# Minibinder variants against Moraxella chorismate--pyruvate lyase

The binder covered a patch of Moraxella chorismate--pyruvate lyase made of strands, adjoining loops and nearby helical residues. Aromatic, proline and methionine side chains lay on this surface alongside positively charged ones. Nothing was tested in the laboratory: all structures and effects on binding were model predictions.

Target sequence: MPMDEILDHLPPKLADFVFTQGSLTARLEAHSKKPLKVEIIYQGYQPLTFAQKSQLGLPPNRPQMAWVRSVKLYGDTDAWVLAKSIFPLSSLTGSLARLKALGATPIGYVLFKKRQQLPLKRHFYRYDGQIGRQTVYDINGRKILIDELFLAAFQASLDQ

Starting binder, 65 residues: MTPEQDKKALELAEALEKYAEKLLKKLKPPEGYVYEFFPEIYITKSGDVDSKEKLIPVPKEEKEQ

Co-folded model of the target and the binder:
Amino acid sequence: MPMDEILDHLPPKLADFVFTQGSLTARLEAHSKKPLKVEIIYQGYQPLTFAQKSQLGLPPNRPQMAWVRSVKLYGDTDAWVLAKSIFPLSSLTGSLARLKALGATPIGYVLFKKRQQLPLKRHFYRYDGQIGRQTVYDINGRKILIDELFLAAFQASLDQ
Amino acid sequence: MTPEQDKKALELAEALEKYAEKLLKKLKPPEGYVYEFFPEIYITKSGDVDSKEKLIPVPKEEKEQ
Repeated sequence: MPMDEILDHLPPKLADFVFTQGSLTARLEAHSKKPLKVEIIYQGYQPLTFAQKSQLGLPPNRPQMAWVRSVKLYGDTDAWVLAKSIFPLSSLTGSLARLKALGATPIGYVLFKKRQQLPLKRHFYRYDGQIGRQTVYDINGRKILIDELFLAAFQASLDQ
Repeated sequence: MTPEQDKKALELAEALEKYAEKLLKKLKPPEGYVYEFFPEIYITKSGDVDSKEKLIPVPKEEKEQ
């Protein structure tokens, strides 16, 4: 699907969040007026898919494992964002290794705490009528992939 | 997952990367295909860390469609 078709008819209020460069967590909390609630769906080791290796600029012929964290972020009673964080094992060194112990802490609190991070690369997609974004960050030579799907309940919260 | 289980799972994940890399050097995939390695690492009911591995032939052109 071409990128312009993916972004067609994106409501302006939703676009403000979808195109946010800094901490999405901070923007969501400003909208909710309270800390986000985090529900951990999955944490564990999974292989990188061929597509994920391509997005991360990793050799497609080399098998690589990643640590993966999937969460739902709640600004009210319904989930607003489904977020997946993907850390190739080669990226799990130093300060990034600490992200494995986030628990109920949104990754944005830690990822953007001491420095601004600029996306190396960002792609948008649609799933079940909902807009999502996949962002690659390069943190001191260590790449990670963050996937964020904006759920229908979030759009509803913007229409009020 | 406990810290001890996580340590074992990480060690297993690293070992599976190395094992798969050596294995893929020996294998010849079907024409037009590459192999992908799909290990699943899980915790058994007794609390042990274990894995289930698959090699799956994937078409070289299955990236954009």

The binder's first helix ran from target Tyr45 and Lys100 past Met65 to Arg62 and Pro63. Its first strand and the following loop met target Phe50, Pro47 and Met65. A script chose the replacements, and each step was made on and compared with the best design so far, called the parent.

## Step 1: D6Q/I41L

Binder Asp6, in the first helix, hydrogen-bonded to target Tyr45 and formed a salt bridge with target Lys100. Binder Ile41, in the second strand, only grazed target Tyr45 and Met65. The pair was disfavored by the calculation, and the variant could not be placed reliably. Losing the negative charge was a plausible cause, although neither replacement was tested alone.

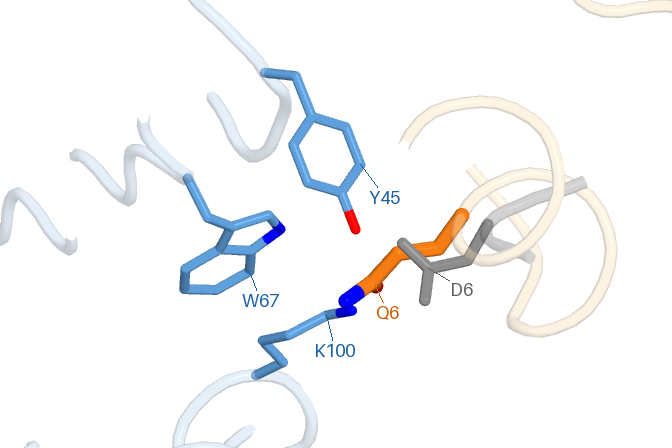
D6Q overlaid on the parent's pose, with the old side chain gray, the new one orange, and target Tyr45, Trp67 and Lys100 blue. Dashes in these pictures mark polar contacts in a single prediction; the text goes by what most predictions agree on, which may be fewer bonds.

## Step 2: E21D

Farther along the helix, binder Glu21 paired with target Arg62 and lay against target Pro63. Shortening it left the modelled interaction about the same, and the parent was retained. Aspartate preserved the salt bridge and the packing, suggesting that exact reach mattered little.

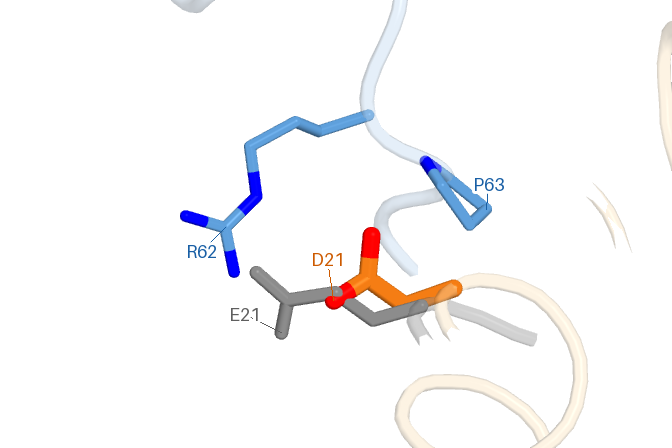
E21D beside target Arg62 and Pro63.

## Step 3: A13R

Binder Ala13, midway along the first helix, rested on target Tyr45 and Met65. Arginine underperformed in silico. No dependable binding geometry emerged, but a long, charged side chain probably fitted poorly where a methyl group had met largely nonpolar neighbours.

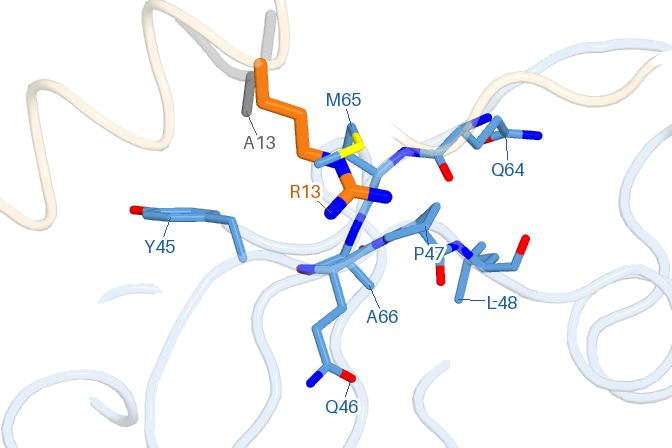
A13R superimposed on the parent's pose, among target residues including Tyr45, Pro47 and Met65.

## Step 4: A13Y

The same binder alanine, facing target Tyr45 and Met65, became tyrosine. The modelled interaction got far weaker, and the binder's placement was again uncertain. With both a charged and an aromatic replacement disfavored, lack of room was the likeliest explanation.

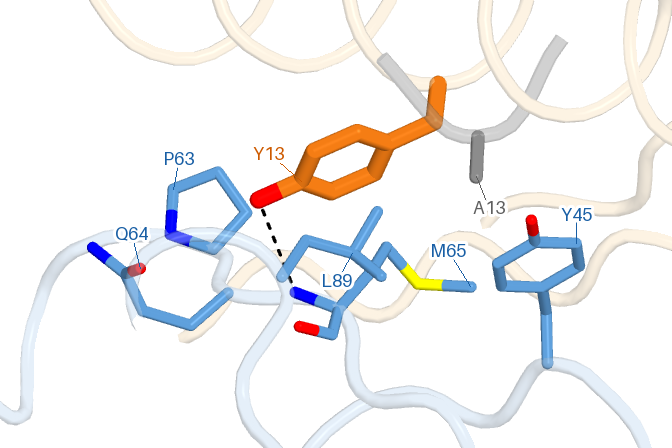
A13Y with target Tyr45, Pro63, Gln64, Met65 and Leu89.

## Step 5: E17L

Binder Glu17, a helical turn onward, lay along target Gln64 and Met65 and hydrogen-bonded to the latter's backbone. The calculation disfavored leucine and gave no trustworthy pose. A hydrocarbon side chain could not supply that hydrogen bond, which may have accounted for the loss.

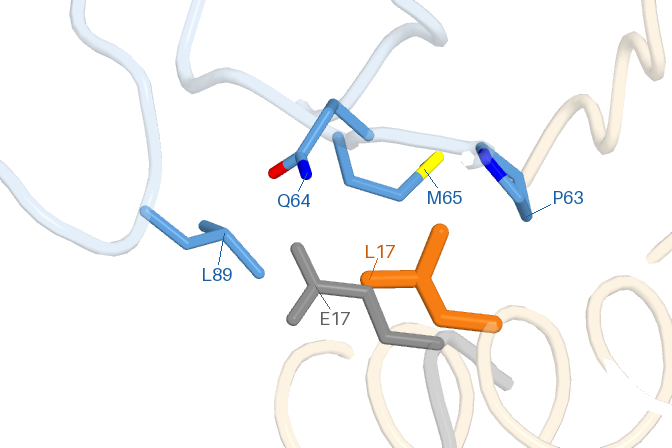
E17L near target Pro63, Gln64, Met65 and Leu89.

## Step 6: L10E/A15K

In the binder's first helix, Leu10 touched target Tyr45 and Leu89, while Ala15 had no persistent contact. The variant performed about as well as the parent in silico and was not kept. Binder Glu10 still met target Tyr45 and traded Leu89 for a salt bridge with Lys100, perhaps an even exchange. Binder Lys15 stayed unengaged.

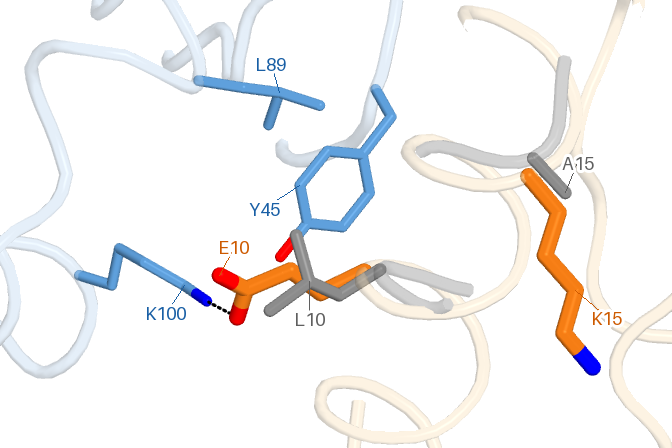
L10E/A15K with target Tyr45, Leu89 and Lys100.

## Step 7: A20G

Binder Ala20, in the first helix, sat against target Pro63. Removing its methyl group was strongly favored by the calculation, and the variant became the parent. Glycine only brushed that proline, while binder Ile41 now settled onto target Met65. Glycine usually costs helix stability, so the gain suggested that the freed space let the binder seat better.

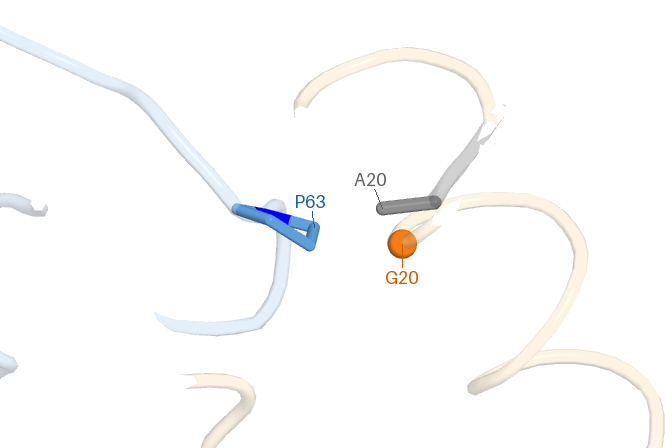
A20G opposite target Pro63.

## Step 8: G20F

Binder Gly20, scarcely in contact with target Pro63, became phenylalanine. This underperformed by a wide margin in silico. The ring and binder Glu21 both touched target Pro63, and binder Phe37 reached target Met65, but binder Phe38 lost target Pro47. Bulk here probably shifted the binder, consistent with glycine ranking above both larger residues.

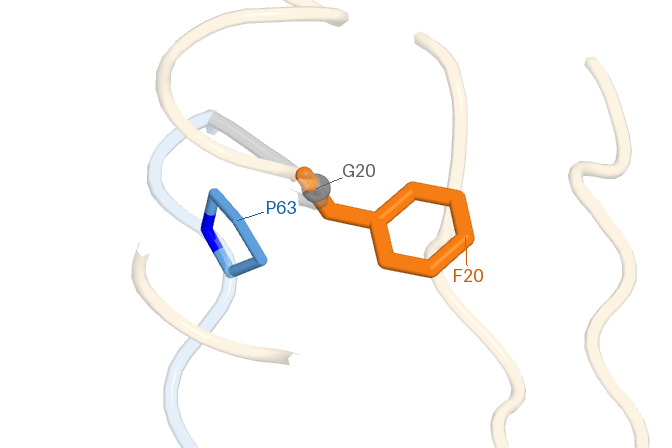
G20F next to target Pro63.

## Step 9: E21M

In this parent, binder Glu21 leaned on target Arg62. The calculation was essentially indifferent to methionine, so glutamate stayed. The new side chain lay against target Arg62 and Pro63, implying that a negative charge was dispensable here.

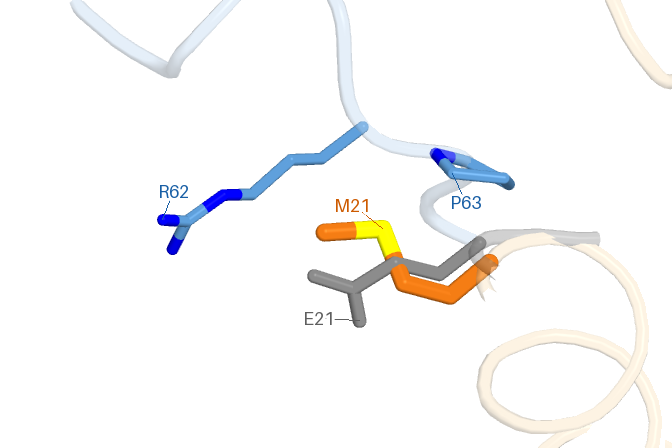
E21M alongside target Arg62 and Pro63.

## Step 10: L24H

Late in the first helix, binder Leu24 covered target Pro63. With histidine, the modelled interaction became much weaker. The ring kept that contact and hydrogen-bonded to the backbone of target Asn61, which apparently did not make up for leucine's nonpolar fit against the proline.

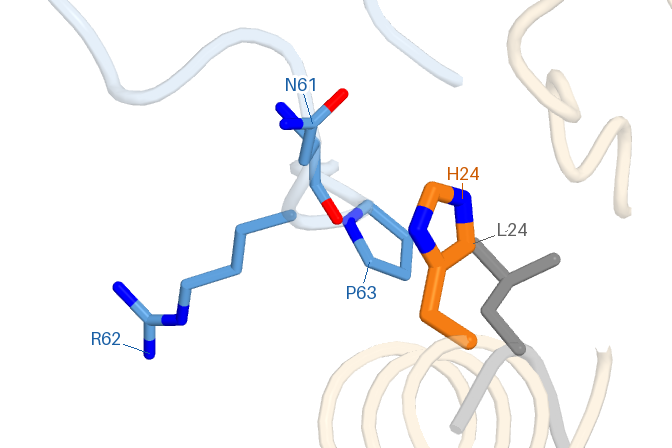
L24H with target Asn61, Arg62 and Pro63.

## Step 11: P39L

Binder Pro39, in the loop after the first strand, nestled against target Pro47 and Met65. Leucine was heavily disfavored by the calculation, and no convincing complex was predicted. Its greater size, or the loss of proline's backbone constraint, may have disturbed the loop.

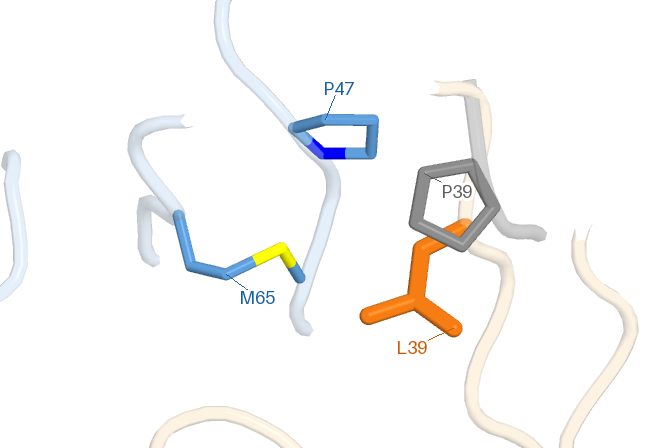
P39L near target Pro47 and Met65.

## Step 12: F38M

In the same loop, binder Phe38 contacted target Pro47 and Thr49. The methionine variant outperformed the parent in silico and was carried forward. It kept those partners and added target Leu48, possibly because a flexible chain followed the surface better than a rigid ring.

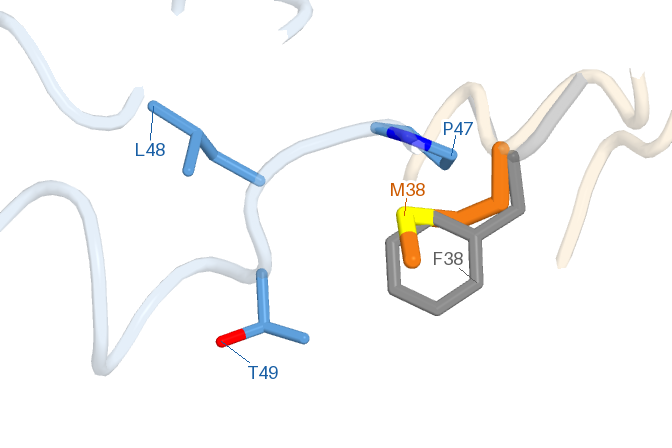
F38M beside target Pro47, Leu48 and Thr49.

## Step 13: L24Y

Binder Leu24, still resting on target Pro63, became tyrosine. The modelled interaction weakened. Tyrosine spread across target Asn61, Arg62 and Pro63, while binder Glu21 lost its packing against that arginine. As with histidine, a ring bearing a polar group seemed to suit this site less than an aliphatic chain.

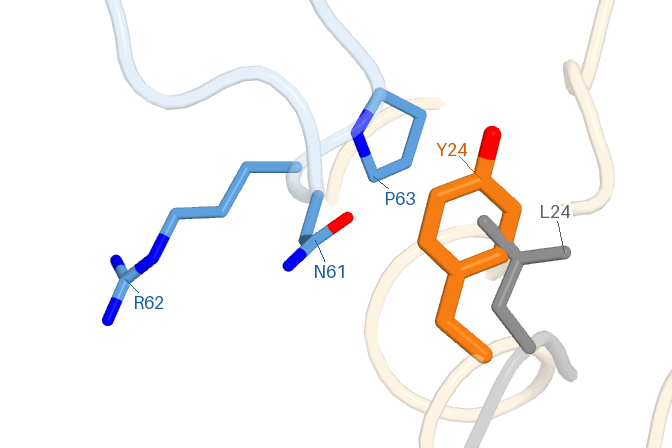
L24Y alongside target Asn61, Arg62 and Pro63.

## Step 14: E14K/K63L

Binder Glu14, in the first helix, skimmed target Leu89. Binder Lys63, in the second helix, touched target Phe50 and hydrogen-bonded to target Asn61. The calculation favored the pair, and both entered the parent. Binder Lys14 remained peripheral, Leu63 kept target Phe50 without the hydrogen bond, and binder Glu36 gained contact with target Thr49. Leucine may have suited the aromatic ring better, but its effect could not be separated from the charge reversal.

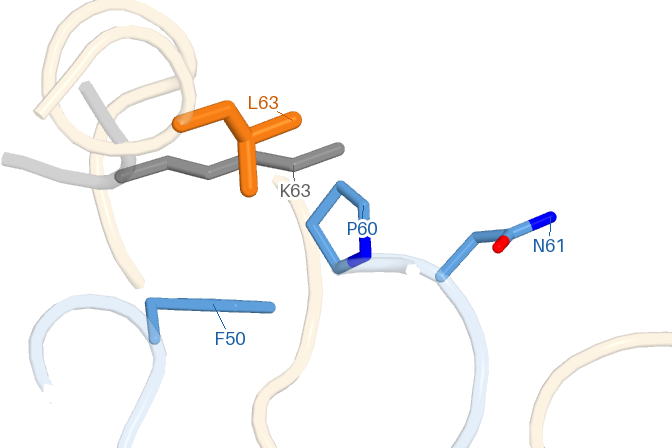
K63L with target Phe50, Pro60 and Asn61.

## Step 15: E17Q/P39I

Binder Glu17 contacted target Gln64 and Met65, including the backbone hydrogen bond, and binder Pro39 met target Pro47 and Met65. The double replacement greatly underperformed in silico. Glutamine kept the hydrogen bond but stopped packing against target Met65, and isoleucine lost target Pro47. Binder Leu10 also left target Leu89, and binder Glu36 lost target Thr49 and its bond to the Phe50 backbone. Such scattered losses suggested a shifted interface, attributable to neither replacement alone.

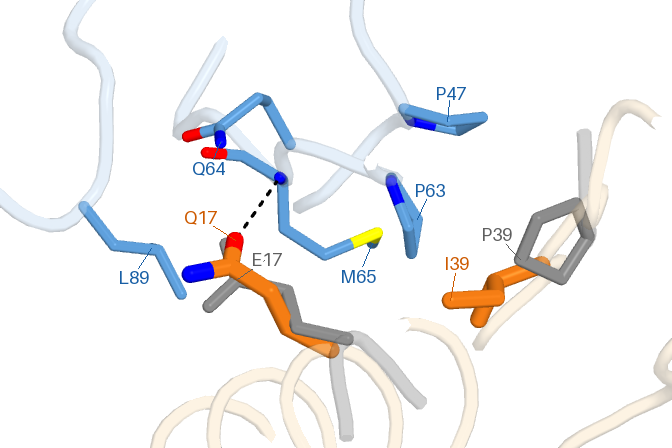
E17Q/P39I with target Pro47, Pro63, Gln64, Met65 and Leu89.

## Step 16: Y35R

Binder Tyr35, in the first strand, made only glancing contact with target Phe50. Arginine was disfavored by the calculation. It touched that ring just as lightly, so the contacts did not explain the result.

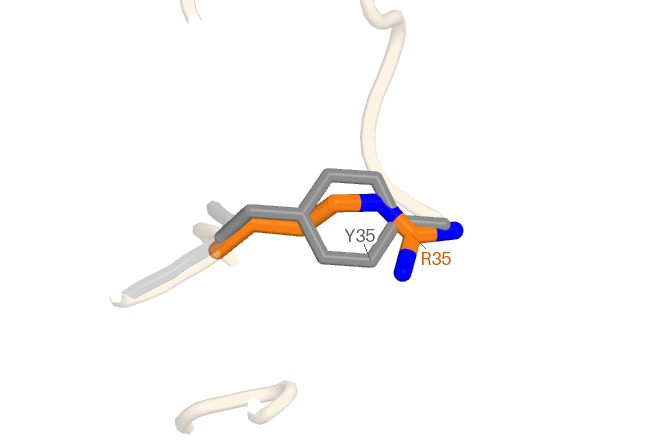
Y35R, with no target residue near enough to be drawn.

## Step 17: E21Y

Binder Glu21 now both lay against target Arg62 and formed a salt bridge with it. Tyrosine left the modelled interaction roughly unchanged and was not adopted. It hydrogen-bonded to that arginine and rested against it and target Pro63, apparently another equivalent way to occupy a tolerant position.

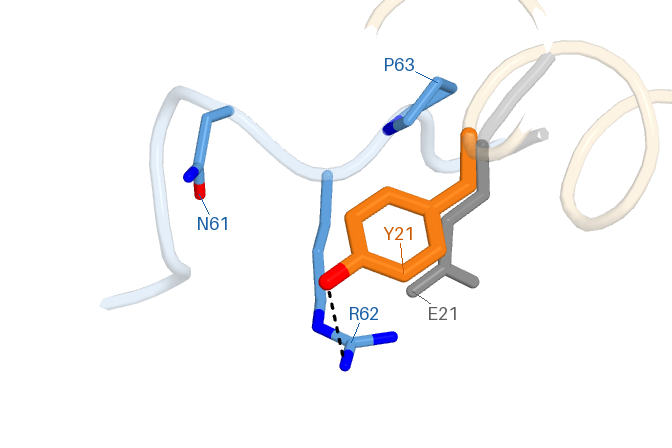
E21Y near target Asn61, Arg62 and Pro63.

## Step 18: P39A

Binder Pro39, lying on target Pro47 and Met65, was trimmed to alanine. The variant underperformed in silico. Alanine hardly reached either partner, binder Met38 lost target Pro47 and Thr49, and binder Glu36 also lost that threonine. Since larger and smaller residues both fell short, proline probably provided loop shape as well as fit.

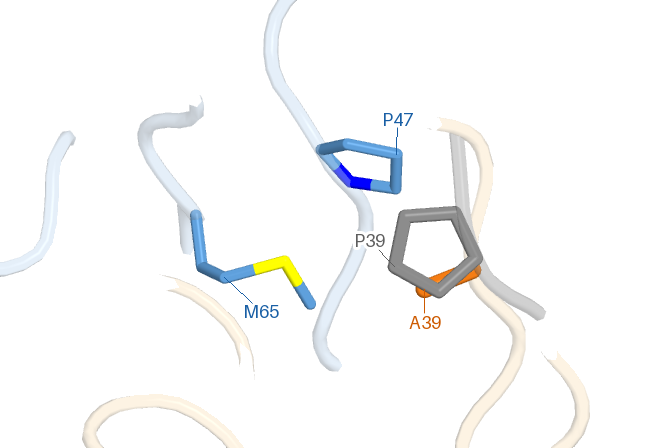
P39A beside target Pro47 and Met65.

## The best-ranked design

The variant from step 14 ranked highest. It carried E14K/A20G/F38M/K63L, far outperformed the start in silico, and had a confidently predicted interface.

Final sequence: MTPEQDKKALELAKALEKYGEKLLKKLKPPEGYVYEFMPEIYITKSGDVDSKEKLIPVPKEELEQ

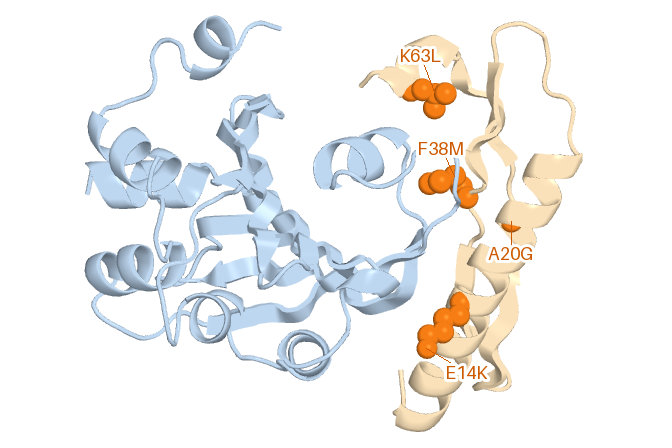
The whole final complex, with the target pale blue, the binder pale orange, and side chains that differ from the start as orange spheres.

## What this target wants from a binder

Along the binder's first helix, the predictions favored small residues where the target came close: alanine at 13 against target Tyr45 and Met65, and glycine at 20 opposite target Pro63. Leucine was preferred at 24, also over that proline, and glutamate at 17, bonded to the target's Met65 backbone. Binder Asp6 engaged target Tyr45 and Lys100, though it was never varied alone, while binder Ala9 and Leu10 added packing on that tyrosine. Position 21 accepted acidic, nonpolar and aromatic side chains.

Beyond the helix, the predictions favored methionine at binder position 38, against target Pro47 and Thr49, and proline at 39, which shared target Met65 with binder Ile41. Target Phe50 was met by binder Val34, Val58 and Leu63, the last favored only in combination with Lys14, while binder Glu36 bonded to its backbone.

The calculation argued against bulk at binder positions 13 and 20, leucine at 17, polar rings at 24, arginine at 35 and every tested substitute for Pro39. Extra contacts alone did not ensure stronger predicted binding, and the largest computed gain came from removing a methyl group.